# Side-chain changes in a minibinder against GldH

The binder covers a patch of β-strands and neighbouring loops on the gliding motility lipoprotein GldH from Persicobacter. Aromatic and aliphatic side chains lie among polar and charged ones on this surface, and the 67-residue minibinder sets its second and third helices against it.

Target sequence: MKRLKFCLLACMALAFFACDSGQVYEAMHKFEGQKWEDEDAPKFDFSIPDPGQEYNVACLIRNTLQYPKHNIYLTYTLEDSTGQVLDSQLLKKDLFDPVTGRPLGTGIGDIFDHEFMLKEHFKFPQRGGYRLKLQQFVRNEETSLPEIVAVGIRVSKSN

Starting binder: MKFPDLTDEEIEQFTFEEMDEEFEEYVEEILERLKKSKNDIAVIKEFYEYREEYKEMKRRKKELKKQ

Co-folded model of the target and the binder:
Amino acid sequence: MKRLKFCLLACMALAFFACDSGQVYEAMHKFEGQKWEDEDAPKFDFSIPDPGQEYNVACLIRNTLQYPKHNIYLTYTLEDSTGQVLDSQLLKKDLFDPVTGRPLGTGIGDIFDHEFMLKEHFKFPQRGGYRLKLQQFVRNEETSLPEIVAVGIRVSKSN
Amino acid sequence: MKFPDLTDEEIEQFTFEEMDEEFEEYVEEILERLKKSKNDIAVIKEFYEYREEYKEMKRRKKELKKQ
């Protein structure tokens, strides 16, 4: 019984250390059929417990090897709980090397993950709720961006 | 820089490829402006307005092509 209780306590301690990695929030939005429609603007709601702390906000992108371009164009919009826009940007990010065509993300097989920093050492103005929205745009007659498995954000404490 | 008041005849003169090239040039201009901007929110609002006009112009061209 003591050895079983010790193993259960060790497992709980390991889970606690994993939860205390400085990460405040992480979520992914999976696209049906691996197609990101131009009208689909995933929304990520999170809370900031300490406005005196600095945070990093990252965009996460998961794509397949069959993604037909070397880059992706997207915007993010950061809002407070009242819907006021605090920050917004247009981004051009490489998913593949534009010269060699090699995937730039991390992964095994046909799926690659990317992490792009949106904000570093950022102070939120207040404790409370925030929303980050991601939106892509397609530059041709198409309305969907193919071979995007998921997008997301990660919010963590700055070191 | 906008597509605000093109006639149907003017829209018919553009190919879809020419429209996409114009939009891509505008996107690159916005990216350059954002590097120098002190009001990124306003620049992004202008970008979204232009994108909606671009989408509407393509919709009108598709409708004219069906005729």

Structures and outcomes alike are computational: a prediction, rather than an assay, settles each comparison. Each candidate is made from and compared with the current lead, initially the starting binder.

## F16Y/E28Y

Binder F16 rests against target E141, while binder E28 hydrogen-bonds to target Y73 and forms a salt bridge with K92. Against the target, the F16Y/E28Y candidate is predicted to perform worse than the current lead. Neither tyrosine holds a steady contact, and the binder shifts. Losing the polar links of E28 may contribute, although the two changes cannot be separated.

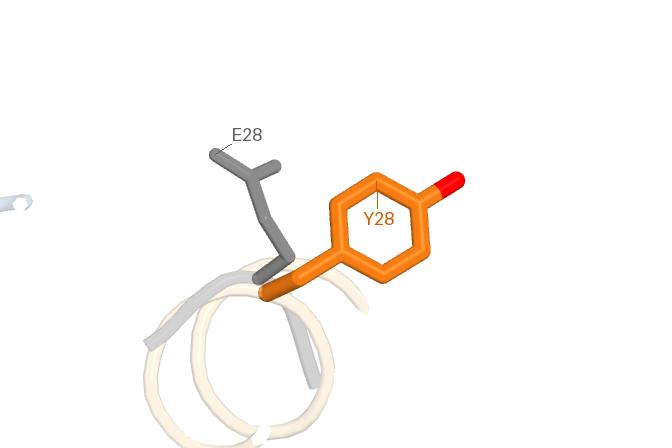
E28Y, with no target residue near enough to draw; close-ups show old side chains in gray, new ones in orange and target residues in blue. Throughout, dashed lines are the polar contacts of just the one model drawn; some don't hold up in repeat predictions, and the text doesn't count them.

## I44S/F47M

On helix 3, I44 lies against target S88, Q89 and L90, and F47 against target T75, L90 and F137. With I44S/F47M in place, predicted binding falls sharply. The binder has no reliable placement, plausibly because a small polar serine and a flexible methionine cover this largely nonpolar patch poorly.

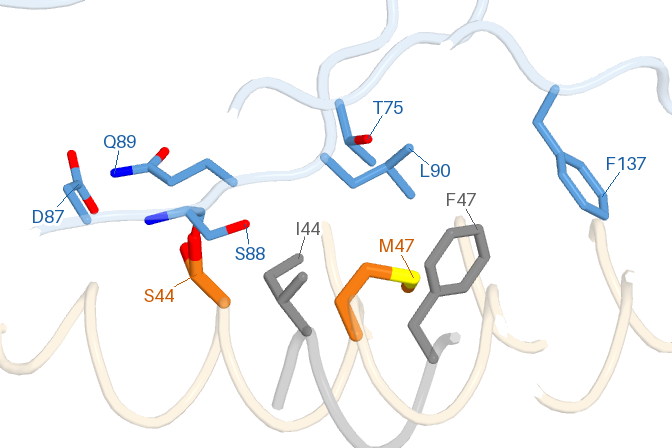
I44S/F47M, with target T75, S88, Q89, L90 and F137.

## L34A/D40N

Binder L34 touches target L90, and binder D40 hydrogen-bonds to target Q89 near the like-charged D87. When L34A/D40N is tried, modelled binding drops steeply. A34 makes no steady contact, and N40 only grazes target S88 and Q89. Any relief of charge repulsion appears to be outweighed by lost packing and hydrogen bonding.

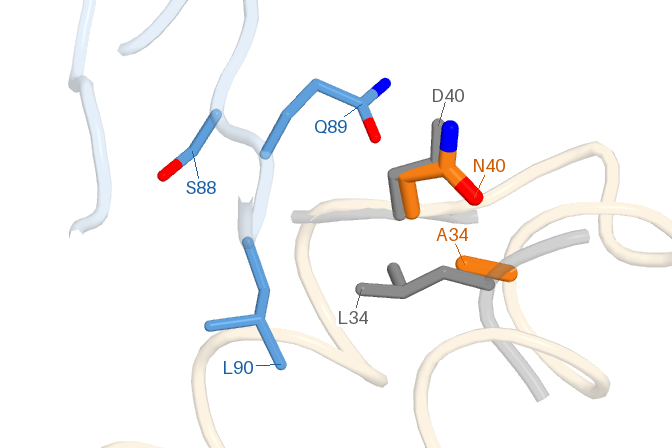
L34A/D40N, with target S88, Q89 and L90.

## D40Y/I44Y

Binder D40 and I44 both meet the target strand carrying Q89. Predicted binding after D40Y/I44Y is far worse than that of the current lead. No dependable arrangement emerges; two bulky rings may be more than the space between helix and strand allows.

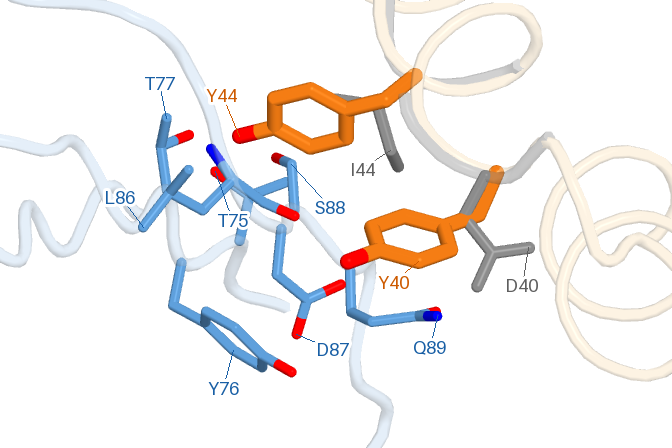
D40Y/I44Y, with target T75, T77, D87, S88 and Q89.

## T15S/F16W

Binder T15, in a loop, has no steady target contact, while F16 on helix 2 touches target E141. With T15S/F16W, the prediction is that the binder may well bind more avidly, and this candidate becomes the current lead. W16 spans target N140 and E141 and hydrogen-bonds to the latter, and binder D20 gains a salt bridge to target K69. Since S15 still has no steady partner, the larger indole ring, which carries a hydrogen-bond donor, is the likelier contributor.

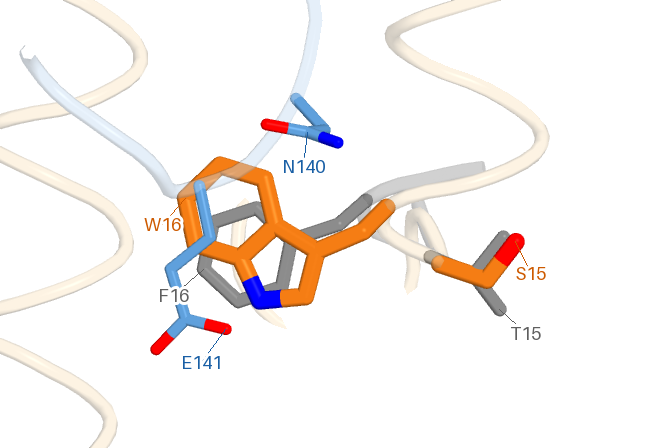
T15S/F16W, with target N140 and E141.

## L34Q/Y48F

Binder L34 now only brushes target Q89 and L90. Binder Y48 lies against target T75 and Q135, hydrogen-bonding to T75. Given L34Q/Y48F, the model would expect greatly diminished binding. The placement becomes uncertain, and either added polarity at position 34 or the missing hydroxyl at 48 could be responsible.

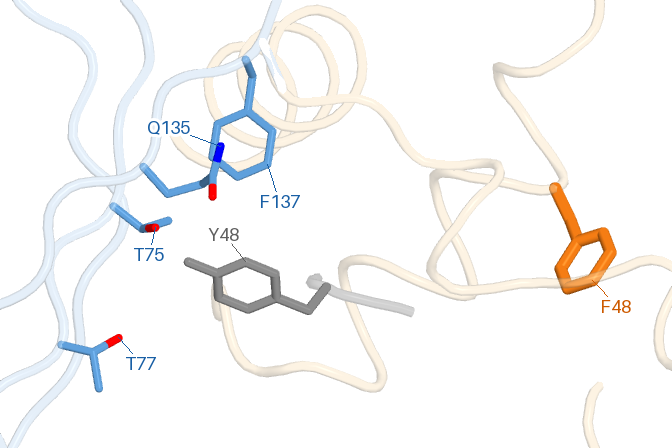
Y48F, with target T75, T77, Q135 and F137.

## W16H/K58R

Binder W16 covers target N140 and E141, while binder K58 hydrogen-bonds to the same loop's backbone at V138, N140 and E142. The W16H/K58R candidate is predicted to perform far worse than the current lead. No trustworthy complex results. Histidine offers less surface than tryptophan, and arginine, despite keeping the charge, may not fit where lysine does.

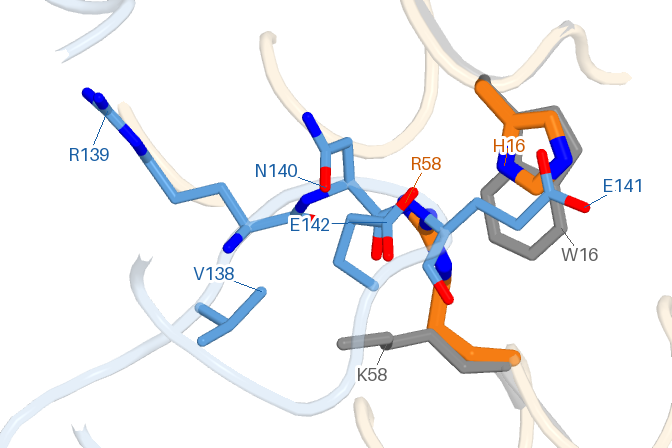
W16H/K58R, with target V138 through E142.

## E24W/V27Y

On helix 2, E24 touches target Y73 and pairs with R139, and V27 meets target Y73 and L90. With E24W/V27Y in place, computed binding falls a long way. The binder cannot be placed reliably, perhaps because a salt bridge is removed just as two large rings crowd the interface.

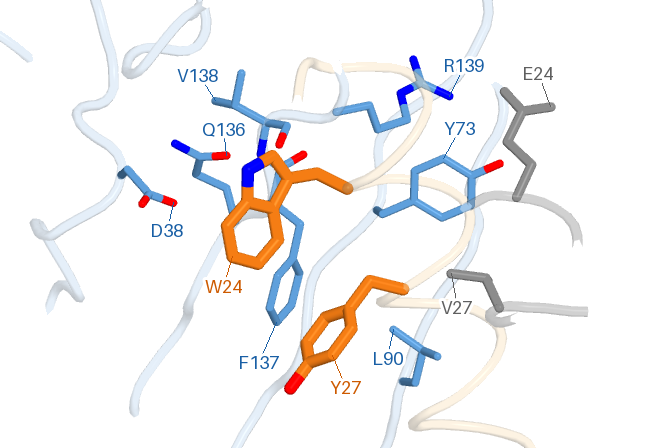
E24W/V27Y, with target Y73, L90, F137 and R139.

## W16F/I44M

Binder W16 engages target N140 and E141, and binder I44 covers target S88, Q89 and L90. When W16F/I44M is tried, modelled binding holds about steady, and the current lead is retained. F16 touches only target E141, without a hydrogen bond, whereas M44 keeps the isoleucine's contacts and adds target T75. A loss at one position may offset a gain at the other.

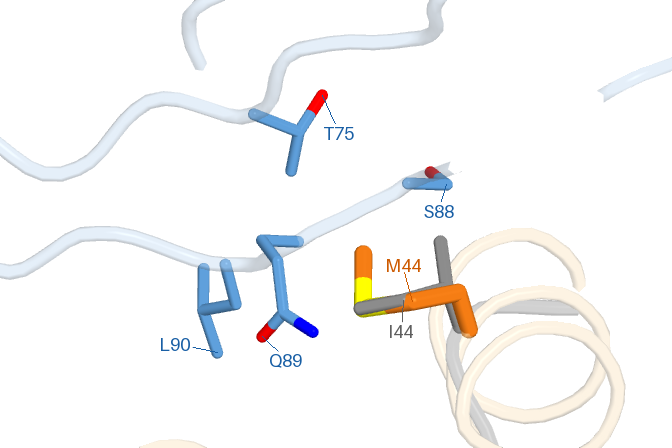
I44M, with target T75, S88, Q89 and L90.

## I30A/R51Y

I30 on helix 2 touches target L90. R51 on helix 3 lies along target Q135 and F137 and hydrogen-bonds to the backbone of target D38. Predicted binding after I30A/R51Y is better than that of the current lead, so both changes are carried forward. Y51 sits against target D38 and F137, hydrogen-bonding to D38 and the V138 backbone, while A30 scarcely reaches target L90. Tyrosine seems suited to this mixed aromatic and polar site, though the helix-favoring alanine may also help.

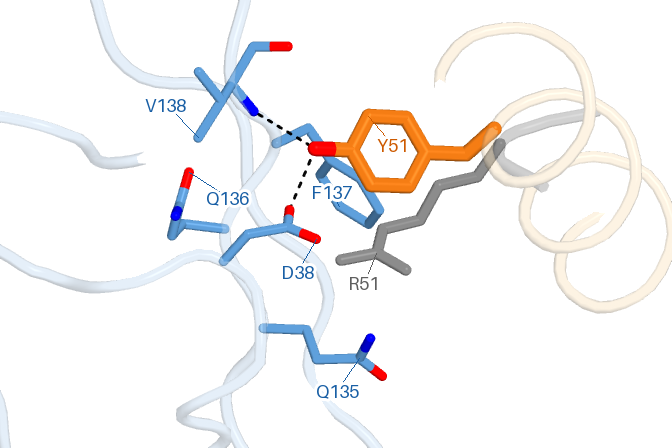
R51Y, with target D38, Q135, F137 and V138.

## V27A/I44M

Binder V27 touches target Y73, and binder I44 still covers target S88 through L90. With V27A/I44M, the binder may well bind more avidly according to the model, making this the current lead. A27 keeps its contact, M44 again extends to target T75, and binder E28 regains its hydrogen bond to target Y73. Methionine's reach probably helps, and alanine may ease the fit, but neither is tested alone.

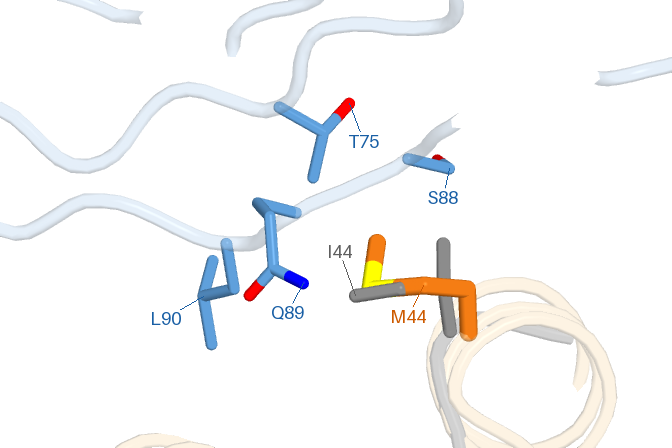
I44M, with target T75 and S88 through L90.

## D20I/F47Y

Binder D20 forms salt bridges with target K69 and R139, and binder F47 nestles among target T75, L90 and F137. Given D20I/F47Y, the model would expect much weaker binding. It finds no convincing placement. Isoleucine cannot pair with the two basic residues, and the added hydroxyl may be costly to bury.

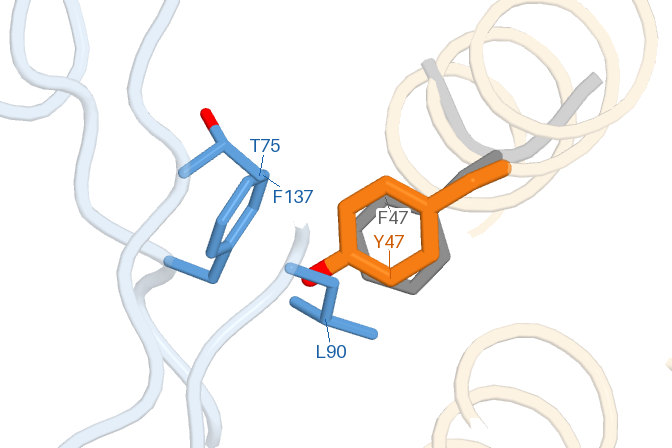
F47Y, with target T75, L90 and F137.

## D40T/Y48F

Binder D40 and Y48 hydrogen-bond to target Q89 and T75, respectively. Against the target, the D40T/Y48F candidate is predicted to perform on par with the current lead, and is not adopted. T40 rests on target Q89, and F48 keeps the ring contacts with target T75, Q135 and F137. Both hydrogen bonds seem dispensable here, which points to L34Q as the likelier problem in L34Q/Y48F, albeit in a different background.

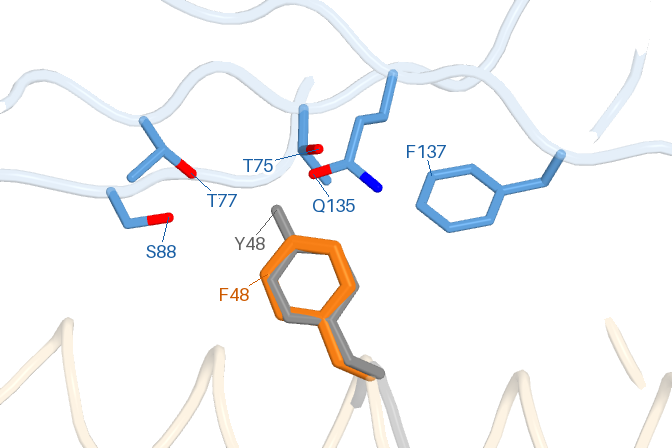
Y48F, with target T75, Q135 and F137.

## A30P/Y54N

Binder A30 lightly touches target L90, and binder Y54 leans on target R139. With A30P/Y54N in place, predicted binding falls steeply. No reliable contacts are available to explain this, but proline probably disturbs helix 2, and asparagine lacks a ring to lay against the arginine.

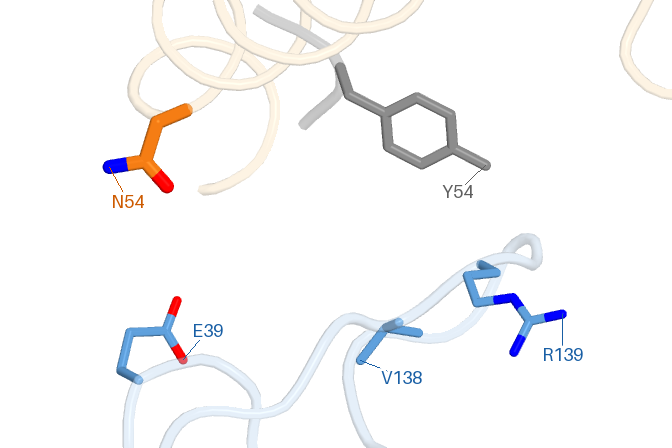
Y54N, with target E39, V138 and R139.

## E24G/F47M

Binder E24 contacts target Y73 and R139, and binder F47 contacts target T75, L90 and F137. When E24G/F47M is tried, modelled binding drops sharply. The binder's position is unresolved. Glycine removes a salt bridge and may loosen the helix, and both candidates containing F47M fare badly, suggesting that the ring matters without proving it.

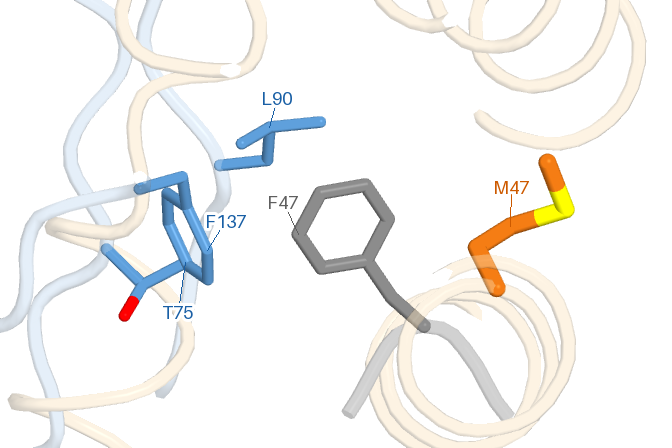
F47M, with target T75, L90 and F137.

## F47W/K62R

Binder F47 occupies the patch formed by target T75, L90 and F137, while binder K62 touches target E141 and hydrogen-bonds to its backbone. Predicted binding after F47W/K62R is on par with that of the current lead, which stays. W47 retains target L90 and F137 but not T75, and R62 keeps the backbone bond. A larger aromatic ring thus appears tolerated.

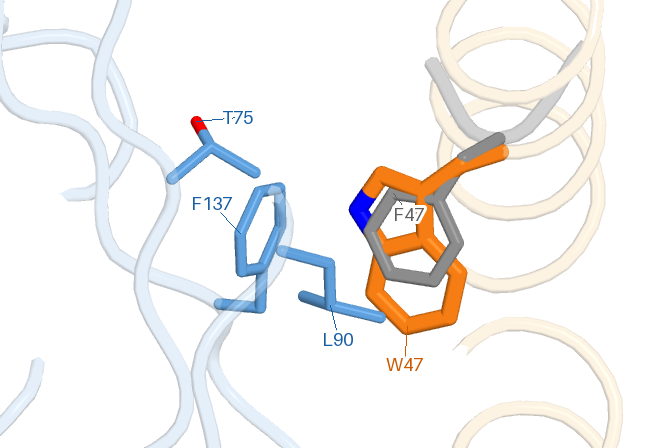
F47W, with target T75, L90 and F137.

## T15S/F16W/V27A/I30A/I44M/R51Y

The best design combines T15S/F16W, I30A/R51Y and V27A/I44M. It is predicted to bind far better than the starting binder, and its interface is modelled with confidence.

Final binder: MKFPDLTDEEIEQFSWEEMDEEFEEYAEEALERLKKSKNDIAVMKEFYEYYEEYKEMKRRKKELKKQ

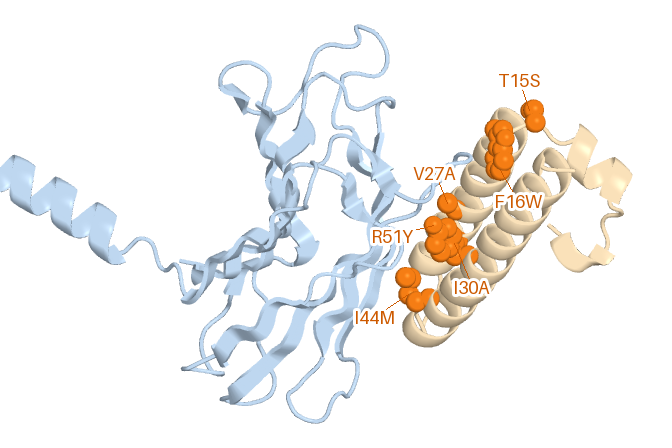
The final complex, with the target pale blue, the binder pale orange and side chains that differ from the start as orange spheres.

## What this GldH surface favors

Because every change comes paired with another, preferences at single positions are inferences. Over target T75, L90 and F137, the predictions favor a hydrophobic binder face: methionine at 44, phenylalanine or tryptophan at 47, tyrosine or phenylalanine at 48, and leucine kept at 34. Alanine suffices at binder positions 27 and 30.

Around that core, they favor rings that also hydrogen-bond, with binder W16 beside target E141 and binder Y51 beside target D38. They also favor keeping acids at binder positions 20, 24 and 28, opposite target K69, R139 and K92, and keeping binder Y54 and K58 along the target loop from V138 to E142.

Candidates fare worse in the predictions when they remove those acids, shrink position 34 or make it polar, place serine or tyrosine at 44, or put methionine or tyrosine at 47. The same holds for those with histidine or tyrosine at 16, a bulky ring at 27, or proline or glycine within helix 2.